Design review of an antibody Fv against a YmaF family protein

The binder covers a surface of beta strands and adjoining loops on a YmaF family protein from Bacillales. Aromatic and aliphatic side chains form one part of this surface, while another is richer in threonine, serine and glutamine. All structures and outcomes here reflect how a computational model sees the interface, and none comes from an experiment.

Target sequence: MHDHEIEQMKWMGRNVHVHQYSTQTSVNDGHSHTVQGTTSPVKNTMGHVHNYEGTTTFDDGHVHRFSGTTGPPIYSADGTHYHMLTGTTTFNDGHTHQYTGWTGKNVSG

Starting Fv: VH: QVQLQESGPGLVKPSETLSLTCTVSGGSISNARNLWGWIRQPPGKGLEWIGSIFYYGITNYNPSLKSRVTISVDTSKNQFSLKMNSMTAADTAVYYCARDDIVYDDELGNPTLTGFDYWGQGTLVTVSS VL: QSALTQPPSVSGAPGQRVAISCTGSSANIGAGTLVHWYQQLPRTAPKLLIYGNNKRPSGVPDRFSGSQSGTSASLVITGLQPEDEADYFCQSEIQGLAIQVFGTGTKVTVL

Here is the predicted structure of the unmutated complex.
Amino acid sequence: MHDHEIEQMKWMGRNVHVHQYSTQTSVNDGHSHTVQGTTSPVKNTMGHVHNYEGTTTFDDGHVHRFSGTTGPPIYSADGTHYHMLTGTTTFNDGHTHQYTGWTGKNVSG
Amino acid sequence: QVQLQESGPGLVKPSETLSLTCTVSGGSISNARNLWGWIRQPPGKGLEWIGSIFYYGITNYNPSLKSRVTISVDTSKNQFSLKMNSMTAADTAVYYCARDDIVYDDELGNPTLTGFDYWGQGTLVTVSS
Amino acid sequence: QSALTQPPSVSGAPGQRVAISCTGSSANIGAGTLVHWYQQLPRTAPKLLIYGNNKRPSGVPDRFSGSQSGTSASLVITGLQPEDEADYFCQSEIQGLAIQVFGTGTKVTVL
């Protein structure tokens, strides 16, 4: 690990945050999946967004993949914030699922 | 206190486009916690959600109306608008603008919508030749 | 995507209890999406009465209460007052889609 990477990790560790998320997809073909994971780390700047990606839970004998970018931060009264996720999964097993959900609050490293 | 007011024509000819504007006062439309919605009610009938918009441009529409509806926001005027193409007699209704709010629900451990807590007075739009 | 089903009307005498059902499906209320309730007095805009299944906004009397179980929700009015004569609508969201669905509406008549 080079000195520059170590310095960036220390600096980013002080100023970056992530969000956990867990939300249900739309019901298609009589089932749904859970879209869950942790967003990319980002600095808490005005109007920031996070990237996210992953694989849904295994339900009805299959999974889907998902990826996207959150909405901007929504601040609560105590100064913590969260973001909206919305998107469509990959086409698997003859269908897709849509999802609209929210992250949990920001978590610093 | 937040207030909403619809404005636009009360009469629209068949096949033409309805254009309504909602003016928000007593608060800013540029708030990530709020969705700004349009709901309609045909005379003597129930409520139908048309769509909602965040001030930064993300929209959600009623699938049955999506092909002919556009909702937009003008943050400089503190307004949001509804355009609905190809109007027919079935579209005669009172049109409301309304605000939806996002709060953290401790029971669910997630943010959630509270439902529409502020409504405009409504404006009757009649589609007639 | 069908409207949520409500009885067309219910009635009660002053001081009595009335209940209004709101029936959805496994795709909305049955999936755990929250239910909101609105009161609409004649010739006025709807007013938020109950949100998040069972929470009252400031200024709503505690004789109004909400609950949810399975694919249905219920609004209960105890100590019925003449001013409660109005139309009542439920609302929920379709799971995963952020699509809002209103109930068919219930007229409450105070006898």

Binder residues are marked HC for the heavy chain and LC for the light chain, and are numbered sequentially along each chain, not by an antibody scheme.

At the start, HC Ile102 and HC Pro111 in CDR-H3 rest against target Tyr82 and Trp102, while HC Tyr104 meets target Tyr82 and Lys105. HC Arg33, HC Phe54 and HC Tyr56 contact target Ile74, Met84 and Pro72, respectively. CDR-L3 runs over the more polar area, at target Gln24 to Ser26 and Gln98 to Thr100. Each candidate is built on and compared with the parent sequence, meaning the most favorably predicted design up to that point.

1. HC Ala32 to Phe, in CDR-H1, has a negative predicted effect. The alanine only grazes target Pro73 and Ile74, and with phenylalanine the binder cannot be placed reliably. A rigid ring may be too large for this spot, though there are no dependable new contacts to show it. The parent sequence keeps alanine.

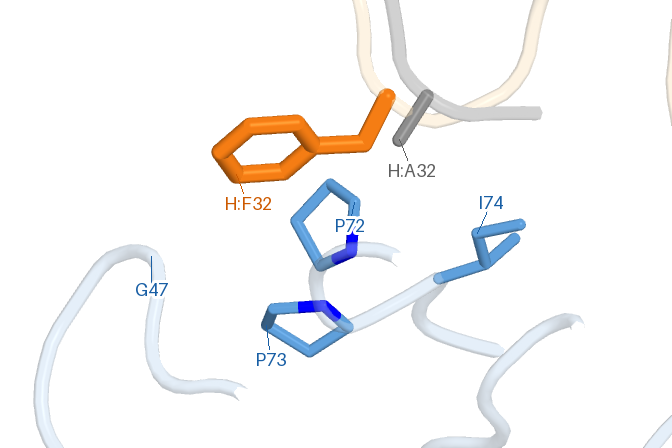
HC Ala32 to Phe near target Pro72, Pro73 and Ile74, with the old side chain in gray, the new one in orange and target residues in blue. In every panel, a dashed line is a polar contact in that particular model; the description keeps to bonds found in a majority of the models.

2. HC Arg33 to Tyr in CDR-H1 comes together with HC Pro111 to Ile in CDR-H3, and predicted affinity falls. In the parent sequence, the arginine lies against target Ile74 and the proline against target Tyr82 and Trp102. The new complex is too uncertain to read. Losing a flexible side chain or a loop-stiffening proline could each matter, but their effects cannot be separated here. Neither substitution is kept.

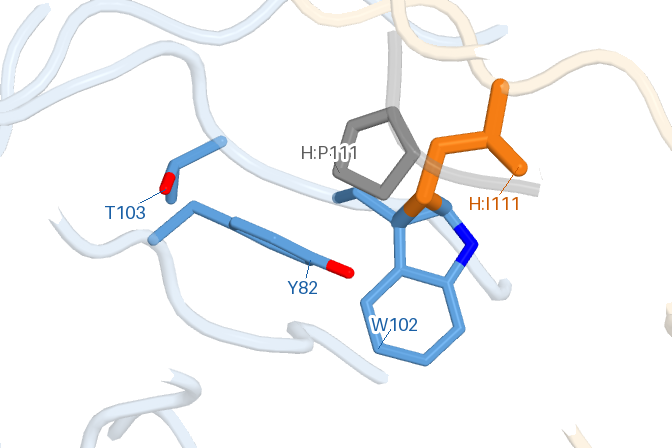
HC Pro111 to Ile beside target Tyr82, Trp102 and Thr103.

3. With LC Gly96 to Tyr, in CDR-L3, the modelled interaction gets weaker. The glycine backbone hydrogen bonds to the backbone of target Tyr99 and Thr100, whereas the candidate has no trustworthy bound arrangement. Such a close approach of main chains probably benefits from glycine's small size and conformational freedom. Glycine stays.

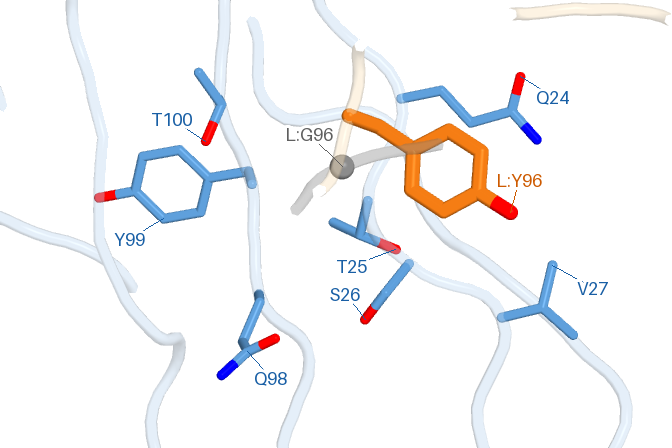
LC Gly96 to Tyr with target Gln24 through Val27 and Gln98 through Thr100.

4. HC Ala32 to Met, in CDR-H1, is expected to hurt binding. Alanine's light touch on target Pro73 and Ile74 again gives way to an uncertain placement of the binder. Since flexible methionine and rigid phenylalanine both fare worse, size is a plausible common cause. The substitution is dropped.

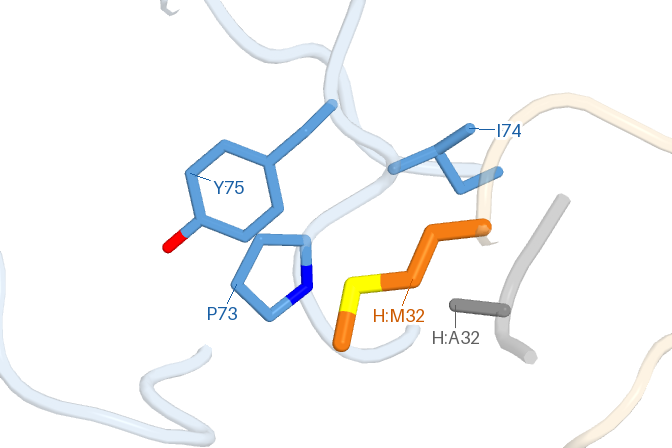
HC Ala32 to Met near target Pro73, Ile74 and Tyr75.

5. LC Ala98 to Leu, in CDR-L3, makes predicted affinity rise. Both side chains sit against target Thr100, so the contact partner is unchanged. The larger leucine probably buries more nonpolar surface around the threonine, near target Met84 and Trp102. It enters the parent sequence.

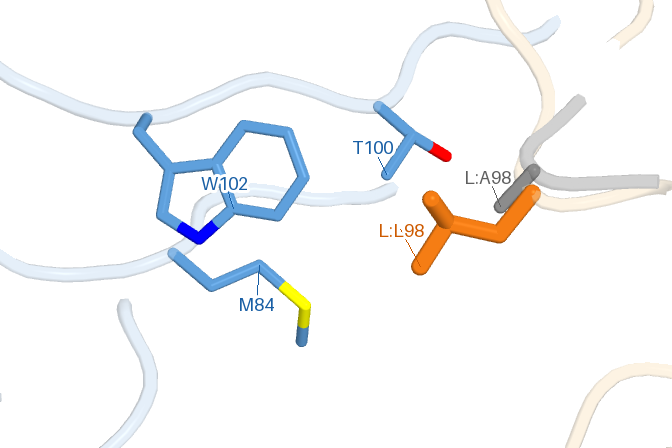
LC Ala98 to Leu with target Met84, Thr100 and Trp102.

6. For HC Phe54 to Leu, in CDR-H2, computed binding goes up. Leucine keeps the contact that phenylalanine makes with target Met84. The unchanged partner does not explain the gain, although a smaller, branched hydrophobic group may fit the methionine better than a flat ring. Leucine is carried forward.

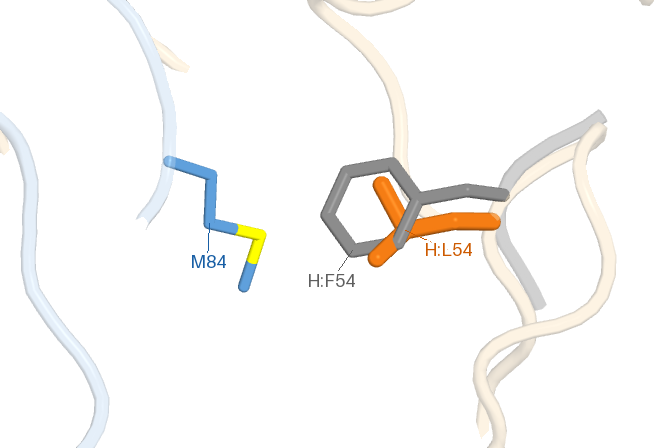
HC Phe54 to Leu next to target Met84.

7. HC Asn110 to Thr, in CDR-H3, has a positive predicted effect. Neither residue consistently touches the target, so contacts offer no explanation. Beta-branched threonine might favor a useful loop shape beside HC Pro111. This candidate becomes the parent sequence.

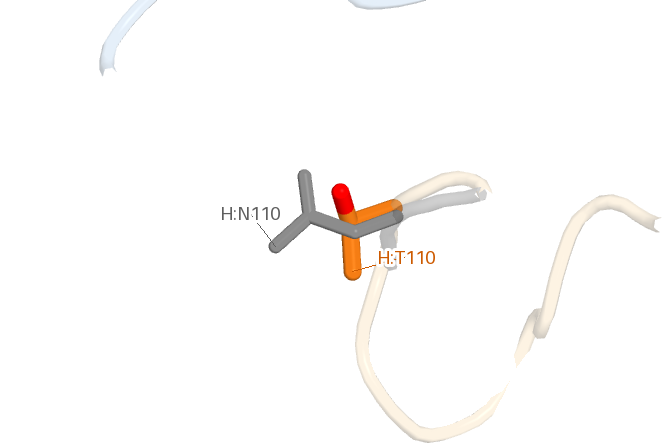
HC Asn110 to Thr, with no target residue near enough to be drawn.

8. After HC Tyr56 to Thr, in CDR-H2, the modelled interaction gets much weaker. Tyrosine covers target Gly71 and Pro72, but threonine reaches only the proline, and the binder shifts on the surface. HC Ala32, HC Leu35 and HC Ile58 gain contacts with target Pro72, Met84 and Thr86, respectively. Meanwhile HC Leu54 loses target Met84, HC Ile102 loses target Tyr82, and HC Tyr104 loses target Lys105. Aromatic rings stack well on proline and on the exposed backbone of glycine, so this one may set the position of the whole heavy chain. Tyrosine is retained.

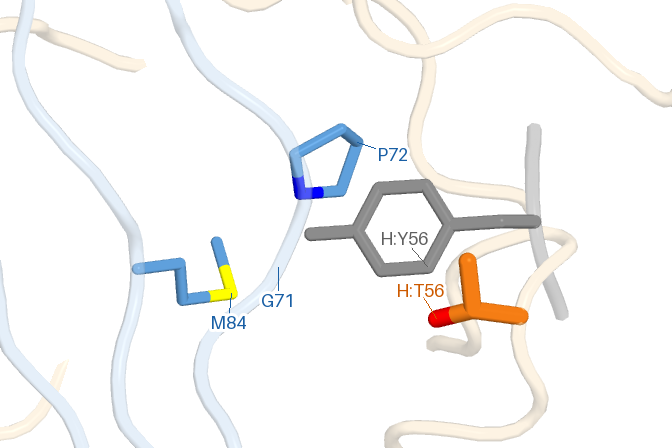
HC Tyr56 to Thr with target Gly71, Pro72 and Met84.

9. HC Tyr56 to Asp in CDR-H2 is paired with HC Tyr104 to Val in CDR-H3, and predicted affinity falls sharply. In the parent sequence, the first ring lies over target Gly71 and Pro72 and the second against target Tyr82 and Lys105. No reliable complex emerges for the candidate. Both replacements are shorter, and aspartate brings a charge to an uncharged patch. The loss agrees with candidate 8, but the share due to HC Val104 is unknown. Both are discarded.

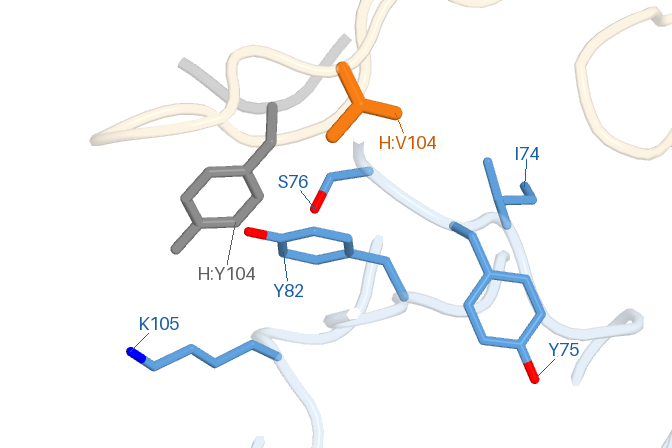
HC Tyr104 to Val near target Ile74, Tyr75, Ser76, Tyr82 and Lys105.

10. HC Pro111 to Leu, in CDR-H3, sends computed binding down. Leucine preserves proline's contacts with target Tyr82 and Trp102, reaches target Ile74, and adds a hydrogen bond from its backbone to target Trp102. However, HC Ile102 comes away from target Tyr82 and HC Tyr104 from target Lys105. Proline seems to hold the loop in a shape that serves these other residues, which may outweigh the local gains. The parent sequence is unchanged.

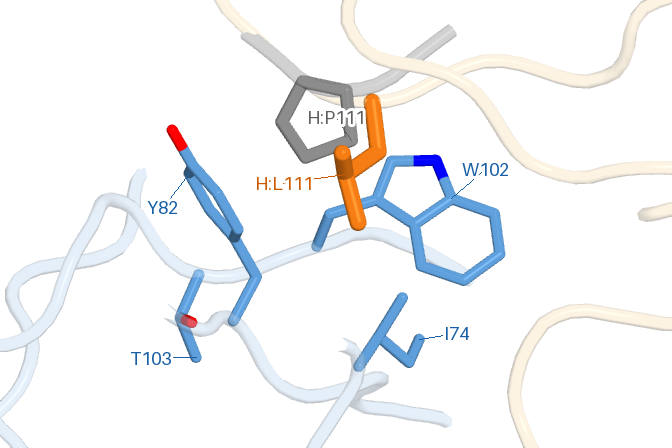
HC Pro111 to Leu among target Ile74, Tyr82, Trp102 and Thr103.

11. Together, HC Asp117 to Glu in CDR-H3 and LC Thr33 to Gln in CDR-L1 are expected to help binding. Neither position has a lasting contact with the target before or after, which leaves the gain unexplained. The longer polar side chains might affect how the loops are supported, but neither can be credited alone. Both pass into the parent sequence.

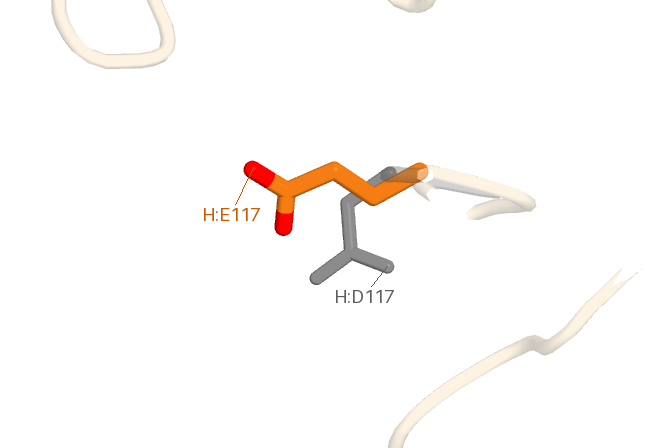
HC Asp117 to Glu, with no target residue within drawing range.

12. HC Pro111 to Leu returns on the updated parent sequence, and the predicted effect is negative. As in candidate 10, leucine keeps target Tyr82 and Trp102, adds target Ile74, and forms the backbone hydrogen bond to target Trp102. This time HC Arg33 also regains contact with target Ile74. Yet HC Ile102 again loses target Tyr82, and HC Tyr104 loses target Lys105. The repeated losses support a loop-shaping role for proline, which remains in place.

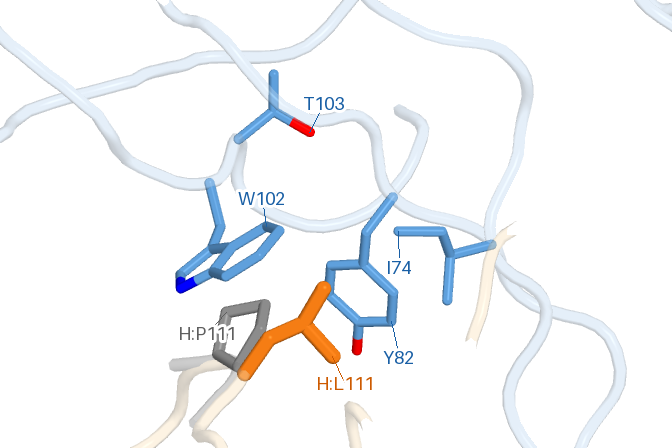
HC Pro111 to Leu shown with target Ile74, Tyr82, Trp102 and Thr103.

13. With HC Gly115 to Ala, toward the end of CDR-H3, predicted affinity falls. Neither residue engages the target consistently, and HC Tyr104 gains a hydrogen bond from its backbone to target Tyr82, so the contacts do not account for the decline. The loop may need a backbone geometry or a tight fit that glycine allows more easily. Alanine is not adopted.

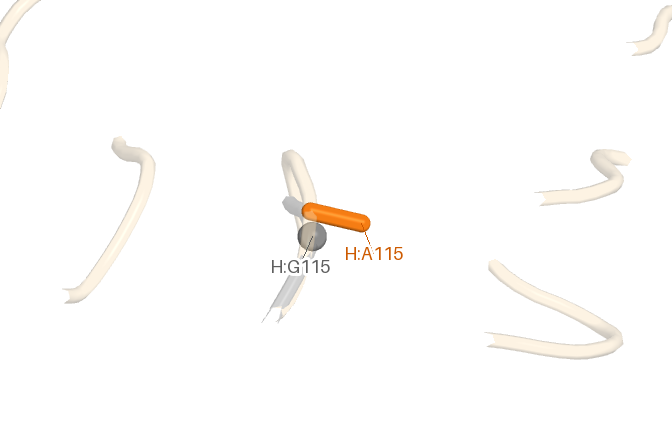
HC Gly115 to Ala, with no target residue close enough to appear.

14. HC Asn60 to Phe, in CDR-H2, makes the modelled interaction stronger. Asparagine has no persistent target partner, whereas phenylalanine settles against target Thr100, which CDR-L3 also contacts. The ring probably covers more of the threonine's nonpolar surface, letting both chains close around it. The substitution is kept.

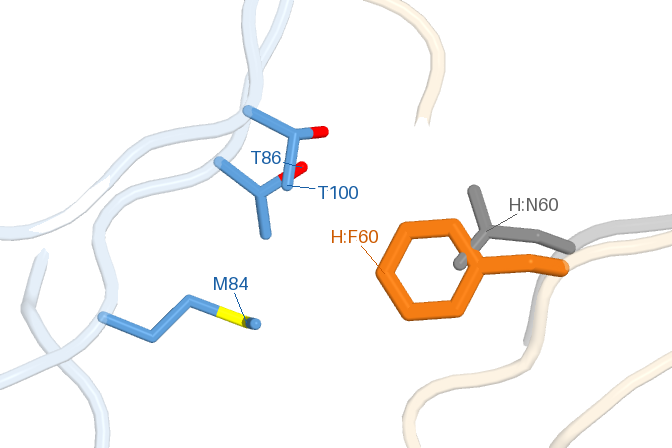
HC Asn60 to Phe near target Met84, Thr86 and Thr100.

Candidate 14 is the best design overall, with a confidently modelled interface and far stronger predicted binding than the starting Fv. It carries HC Phe54 to Leu, HC Asn60 to Phe, HC Asn110 to Thr, HC Asp117 to Glu, LC Thr33 to Gln and LC Ala98 to Leu.

Final Fv: VH: QVQLQESGPGLVKPSETLSLTCTVSGGSISNARNLWGWIRQPPGKGLEWIGSILYYGITFYNPSLKSRVTISVDTSKNQFSLKMNSMTAADTAVYYCARDDIVYDDELGTPTLTGFEYWGQGTLVTVSS VL: QSALTQPPSVSGAPGQRVAISCTGSSANIGAGQLVHWYQQLPRTAPKLLIYGNNKRPSGVPDRFSGSQSGTSASLVITGLQPEDEADYFCQSEIQGLLIQVFGTGTKVTVL

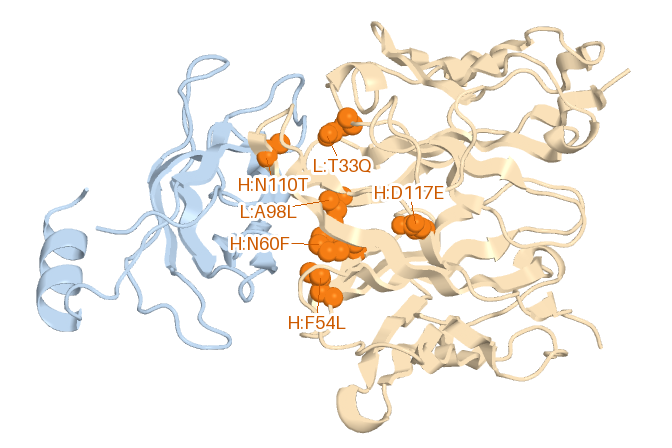
The whole final complex, with the target in pale blue, the binder in pale orange and side chains that differ from the start as orange spheres.

Against this target, the predictions favor hydrophobic cover over the exposed strands, bordered by an aromatic contact and by hydrogen bonds. In the final model, HC Ile102, HC Tyr104, HC Pro111 and HC Leu113 together cover target Ile74, Tyr82, Trp102 and Lys105. HC Tyr55 and HC Ala32 meet target Pro72 alongside HC Tyr56, whose ring also covers target Gly71 and is the costliest single replacement examined. On the polar side, LC Gln95 hydrogen bonds to target Ser32 and the backbone of target Thr25. LC Gly96 pairs its backbone with that of target Thr100, and LC Leu97 lies against target Ser26 and Gln98.

The favored side chains are leucine at HC 54 against target Met84, phenylalanine at HC 60 against target Thr100, and leucine at LC 98, which finishes against target Thr100 and Trp102. Outside direct contact, the predictions also prefer HC Thr110 and the pairing of HC Glu117 with LC Gln33, for uncertain reasons. They argue against bulky residues at HC 32 or LC 96, a short polar residue at HC 56, leucine in place of HC Pro111, and alanine in place of HC Gly115. Added contacts are not expected to be enough when they come at the cost of the CDR-H3 contacts with target Tyr82 and Lys105.